The target, the UPF0102 protein Psta_2264 from Planctomycetota: MAKRVNFPRRWWRTVRRWTASLLQPKSLGRRGEDAAALFLRARGYWIVARSYRTSLGEIDLVAVDGRTIVFVEVKTRVRSDHGQPFDAVHPDKQRRLTRLAAAYLKRHDLTRYASRFDIVSILWPGGRKQPLIEHLQHAFEARESRHTVG

The starting design, a minibinder of 91 residues: SKKEKAREALRSIYDNDGMTLEELKIIYENDPGLFIAFITIVAVGLRLKPLGFSEKDERQLEEVKKTVLEALSEYPELKDFKERFKEFVKN

The two are predicted to dock like this:
Amino acid sequence: MAKRVNFPRRWWRTVRRWTASLLQPKSLGRRGEDAAALFLRARGYWIVARSYRTSLGEIDLVAVDGRTIVFVEVKTRVRSDHGQPFDAVHPDKQRRLTRLAAAYLKRHDLTRYASRFDIVSILWPGGRKQPLIEHLQHAFEARESRHTVG
Amino acid sequence: SKKEKAREALRSIYDNDGMTLEELKIIYENDPGLFIAFITIVAVGLRLKPLGFSEKDERQLEEVKKTVLEALSEYPELKDFKERFKEFVKN
């Protein structure tokens, strides 16, 4: 029988919450989320959650950049709109994402780390197989939480 | 199915609060995407661990790191991921 490496209980309690979604049957993937995750992985980010849902709402991706927790909103478009590379996130959604991020940090024992909100914009030009991807770091500031101020 | 085999191995890790090298190899060989996702979460857990772990806990975490590195070393195509893992969890 292969030797089992036991996890320290306090460490594993936190980490197993992060892995809980891995045991569930995969929900339908979103083409934009898949592309955003691949883009961020190629740039050294570690994606720790996709489609993180609570009663407060949903966070599209949660990533780690060094010691910073990055909450990512993925915007998928078919056409570029008026030359803008990104859609702004409405203030109401910014407030909701701020509350979601704070809850995530507390649940996962990450409140002592810096965090930020990014947007990844996925543009699927007509007829192209490869999307155009733009990444806006620090897309907006937390409206209510000190946990999101670096 | 292969994906079911990988999930069963991951479920065993969850149910036993620990892992074996063989479970990691089963996950990779049957669902590489699931393997990467799990190892990513372990890497982040090692990097962003809470303070105040005992010497015993730290030794257990070192064994976790070594077991992951051993699994990554089994597959030449994971060389770059192995190096990223090593550098990321180096504290």

The site ran from the target's extended N-terminal segment (A2 to P8), along a helix bearing W11, W18 and L22, to a strand surface formed by W46, V48 and V64 and the loops around R67 and Y113. The binder laid its third helix across the target's helix and strands, with its first and fifth helices in support. The loop after its first helix, together with its fourth helix, held the target's N-terminal segment. All the structures and binding effects described here were computed, and none was measured in a laboratory.

The A43K mutant was predicted to bind the target far less strongly than the starting design. Binder A43, on the third helix, had rested against target W46, and with lysine there the complex could not be modelled reliably. A long, charged side chain probably could not be accommodated where a methyl group had met the tryptophan. The starting design remained the parent sequence, the best so far and the basis for the next mutant.

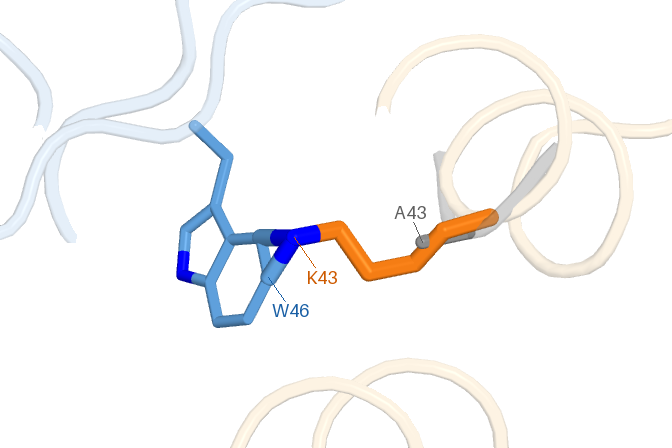
The A43K change beside target W46, with the old side chain in gray, the new one in orange and the target in blue. Throughout, dashed lines are the polar contacts of just the one model drawn; some don't hold up in repeat predictions, and the text doesn't count them.

A37D+Q60N, when placed in the parent sequence, was predicted to favor binding. Binder D37, on the third helix, kept the alanine's contact with target L22 and added a salt bridge to target R41, while N60, on the fourth, lay against target P8 as the glutamine had. Elsewhere, binder F38 picked up target L22, and binder L51 lost target R112. The salt bridge was the likeliest explanation, although this mutant alone could not separate the two changes. Both were carried forward.

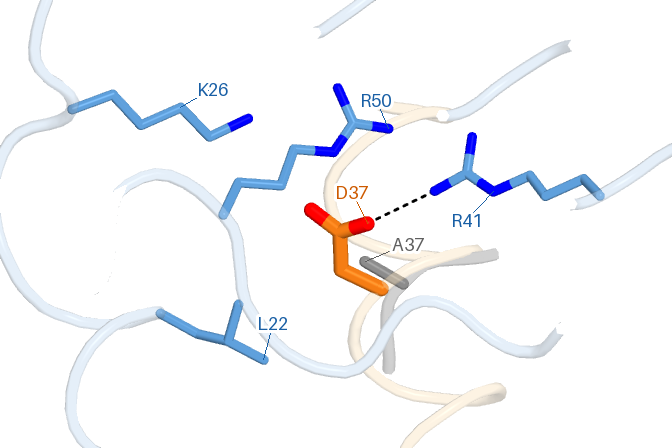
The A37D change with target L22, K26, R41 and R50.

In the G18S mutant, modelled recognition of the target was about the same. This binder loop position already made a backbone hydrogen bond to target R4, and serine added a further hydrogen bond and some packing with that arginine. Such polar contacts may gain little over the ones with water that they replace. The parent sequence kept its glycine.

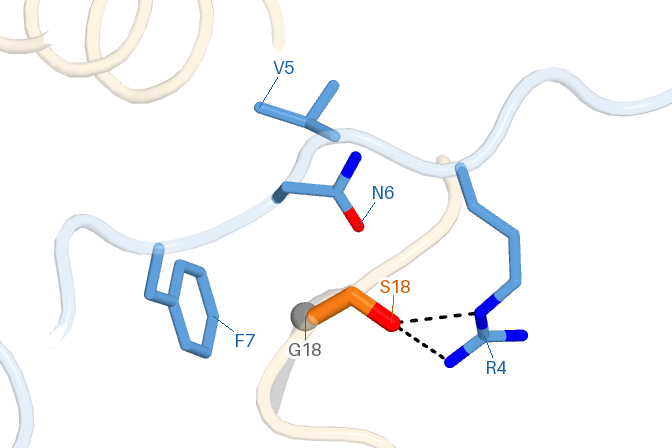
The G18S change alongside target R4, V5, N6 and F7.

L48K was predicted to diminish affinity greatly. Binder L48, at the end of the third helix, had nestled among target V64, R67, L110 and Y113, with a backbone hydrogen bond to Y113. Lysine found no stable partner, and binder A43 and V44 lost their contacts with target W46 and V64, respectively. The cost of burying a charge in this largely nonpolar pocket probably unseated that part of the helix. Leucine stayed.

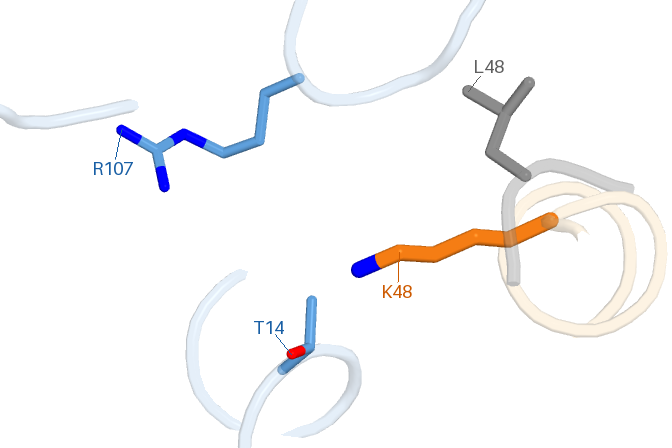
The L48K change with target T14 and R107, the parent binder superposed on the mutant's pose.

The F38D mutant was expected to bind far less strongly than the parent sequence. Binder F38, on the third helix, had leaned on target L22, whereas the aspartate version gave no trustworthy arrangement of the two chains. A small carboxylate would cover little of the leucine and would be costly to strip of water, which may explain the result. The change was dropped.

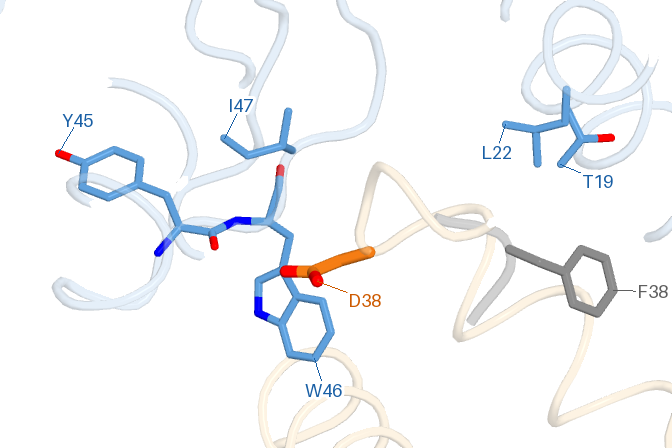
The F38D change, superposed on the parent's pose, with target T19, L22, Y45, W46 and I47.

T40E, introduced into the parent sequence, was computed to be favorable to binding. Threonine at this third-helix position had touched only target W46. Glutamate preserved that contact, reached target R41 to form a salt bridge, and hydrogen-bonded to the backbone of target I47. Its length seemed well suited to the spot, offering methylenes to the tryptophan and a carboxylate to the polar groups beyond. E40 was carried forward.

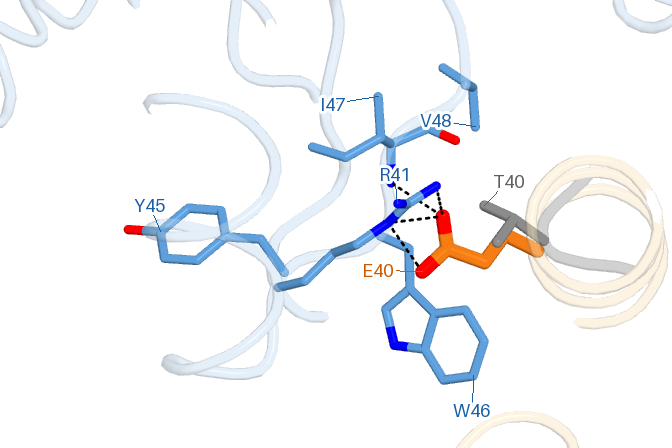
The T40E change with target R41, Y45, W46, I47 and V48.

In the F88Y mutant, predicted recognition of the target was better. Binder F88, on the fifth helix, had lain against target W46 and G66. Tyrosine did the same and added a hydrogen bond to the G66 backbone, although binder L48 lost touch with target V64. The hydroxyl apparently supplied a polar anchor without sacrificing the ring's packing, and Y88 joined the parent sequence.

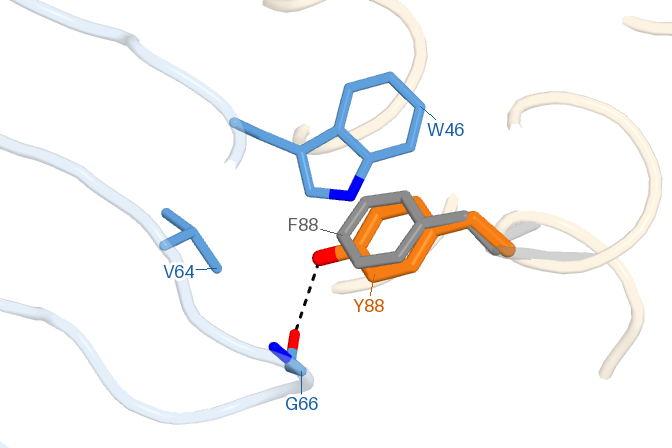
The F88Y change beside target W46, V64 and G66.

N60Q seemed to leave the computed affinity intact. This restored the starting residue on the binder's fourth helix, and either amide side chain rested against target P8. Because reverting it made so little difference, the earlier gain from A37D+Q60N most likely came from the aspartate. The parent sequence retained N60.

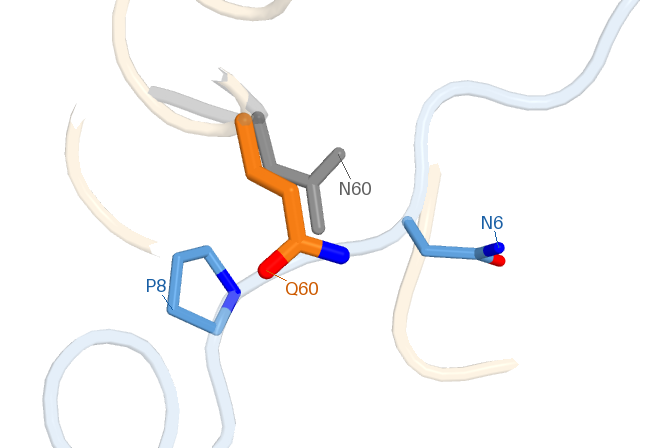
The N60Q change near target N6 and P8.

The F53Q mutant was predicted to bind about as strongly as the parent sequence. Binder F53, in the loop after the third helix, had packed against target R10 and W11, whereas glutamine only grazed those residues and P8. Binder L48 lost backbone hydrogen bonds to target R112 and Y113, but binder P50 now met target W11 and binder L51 met target R112. The loop's adjustments may have made up for the missing ring. F53 was kept.

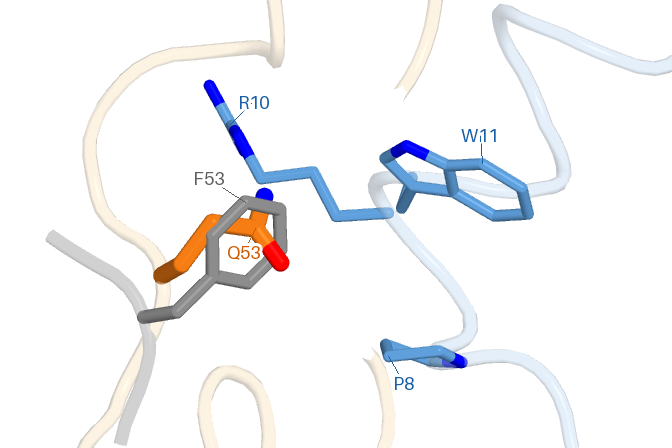
The F53Q change with target P8, R10 and W11.

N16E, when placed in the parent sequence, appeared inconsequential for modelled binding. At the end of the binder's first helix, both asparagine and glutamate lay against target R4. No new salt bridge formed, perhaps because that arginine already had a partner in binder E23. The change was not carried forward.

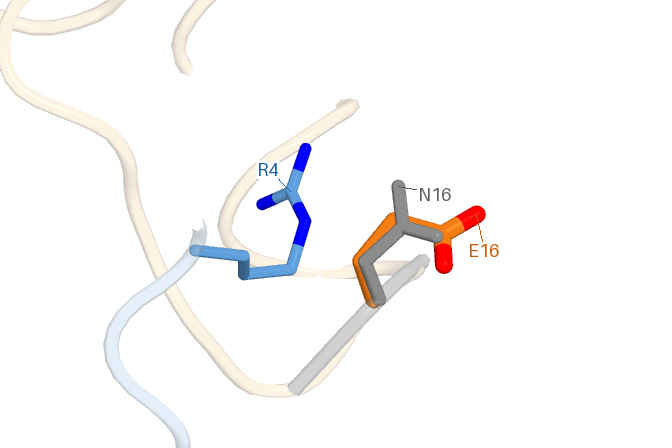
The N16E change next to target R4.

In the T67V mutant, computed recognition of the target was essentially unchanged. Threonine, on the binder's fourth helix, had only brushed target V5, and valine made fuller contact with it. Exchanging a hydroxyl for a methyl suits a nonpolar neighbor, but this patch was probably too small and peripheral to matter. Threonine remained.

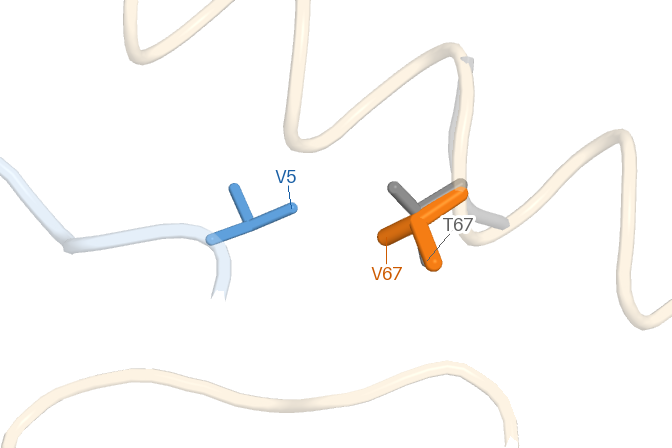
The T67V change next to target V5.

G45L was predicted to enhance affinity. Glycine, within the binder's third helix, had offered only a backbone hydrogen bond to target W11, and leucine traded this for packing against target V15 and W18. It probably filled a vacant hydrophobic space, and leucine also favors a helix more than glycine does. Contacts shifted further away too: binder N16 and D17 gained backbone hydrogen bonds to target N6, while binder I13 and Y14 came off target F7 and W12, respectively. L45 was carried forward.

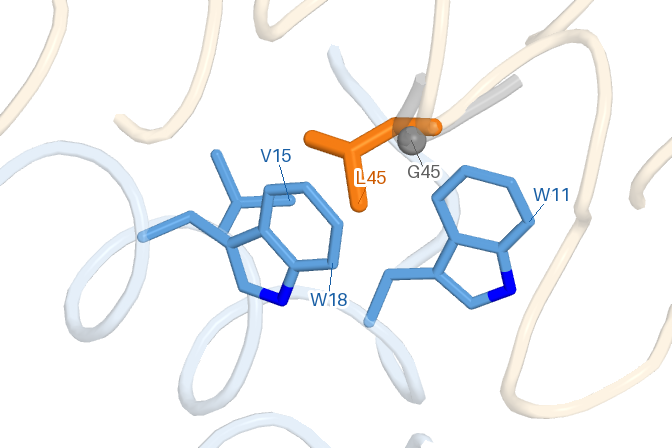
The G45L change among target W11, V15 and W18.

The D57Y mutant was expected to bind about as well as the parent sequence. Binder D57, on the fourth helix, had touched target P8 and formed a salt bridge with target R10. Tyrosine packed against both but gave up the charge pair, and binder G52 lost a backbone hydrogen bond to target W11. The added packing may have roughly repaid the lost polar contacts. Aspartate stayed.

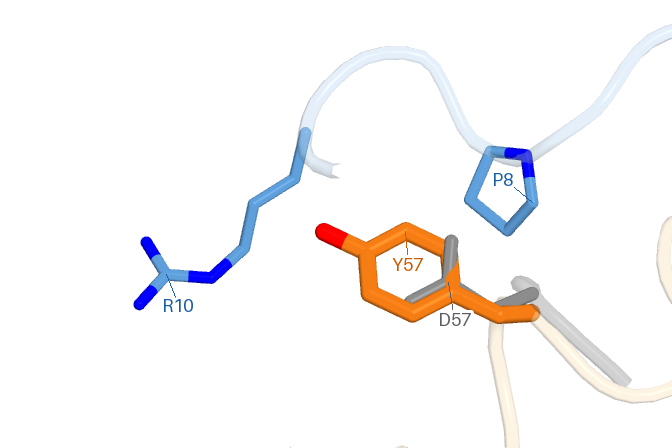
The D57Y change with target P8 and R10.

P50K, put into the parent sequence, was predicted to be unfavorable to binding. Binder P50, just past the third helix, had sat against target D109 and made a backbone hydrogen bond to target R112. Lysine made no lasting contact, even with that aspartate, and the distant hydrogen bonds to target N6 also disappeared. Proline's rigidity probably held the loop in a shape that fitted the target, and it was retained.

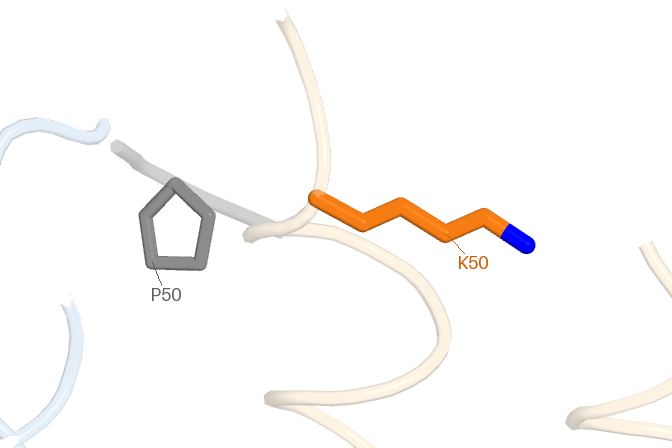
The P50K change, with the parent binder superposed on the mutant's pose and no target residue near enough to draw.

In the E63Y+Y88L mutant, modelled recognition of the target was far poorer. Binder Y63, on the fourth helix, touched target V5 just as the glutamate had. Binder L88 still reached target W46 but lost both the packing and the hydrogen bond with target G66, and contacts with target N6 and P25 were lost elsewhere. Removal of Y88 looked the likelier cause, though neither change was tested alone. Neither was kept.

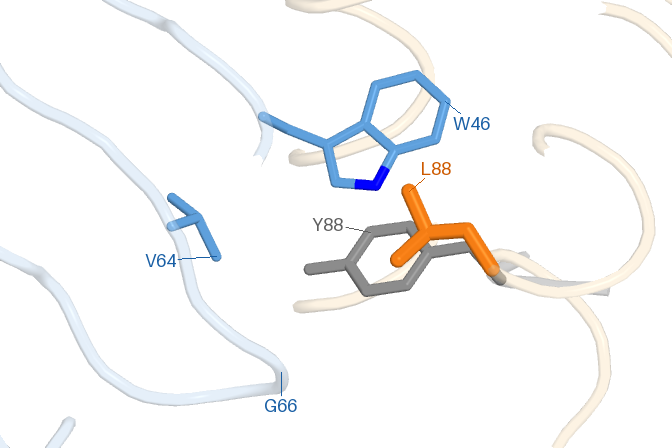
The Y88L change beside target W46, V64 and G66.

R7W+E63A seemed to leave the predicted affinity where it was. Binder R7, on the first helix, had lain across target L23 and P25; tryptophan kept L23 and hydrogen-bonded to its backbone, but let go of P25. Binder A63 still touched target V5. Both positions may be tolerant, or the two effects may have cancelled. The parent sequence was left as it stood.

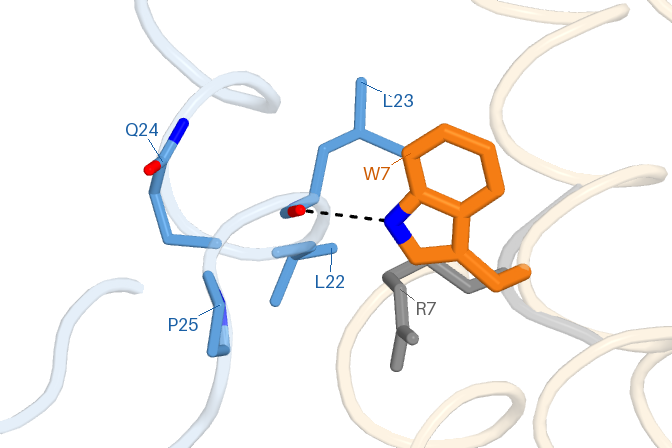
The R7W change with target L22, L23, Q24 and P25.

The best design overall, predicted to bind far better than the start, carried A37D+T40E+G45L+Q60N+F88Y: SKKEKAREALRSIYDNDGMTLEELKIIYENDPGLFIDFIEIVAVLLRLKPLGFSEKDERNLEEVKKTVLEALSEYPELKDFKERFKEYVKN

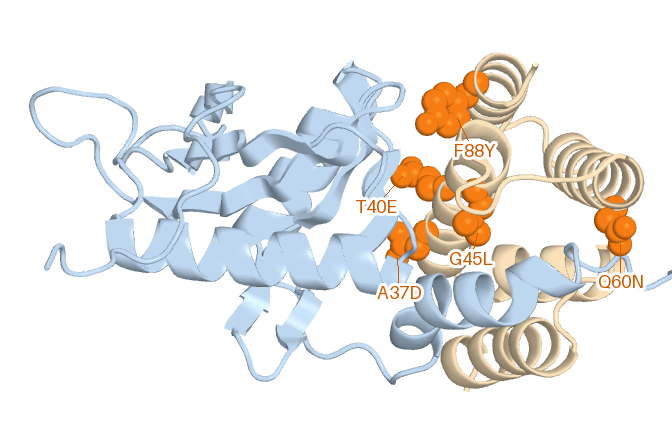
The whole final complex, with the target in pale blue, the binder in pale orange and the side chains that differ from the start as orange spheres.

Against this target, the predictions favored a binder whose third helix presented a nonpolar face: F38 and I41 against target T19 and L22, V44 against target W18 and the strands, leucine at 45 against target V15 and W18, a small alanine at 43 against target W46, and L48 beside target R67 and Y113. At the edge of that face they favored acidic side chains at binder 37 and 40, both paired with target R41 and the former finally with R50 as well. They also preferred tyrosine at binder 88, spanning target W46 and the G66 backbone, and proline over lysine at binder 50.

The binder's loop from D17 to M19 held the target's N-terminal segment largely through backbone hydrogen bonds, and the side chains tried around that segment, at binder 16, 18, 53, 57, 60 and 67, made little predicted difference. What the predictions most clearly disfavored was charge within the nonpolar face, as tried at binder 38, 43 and 48, and probably also the loss of the aromatic side chain at 88.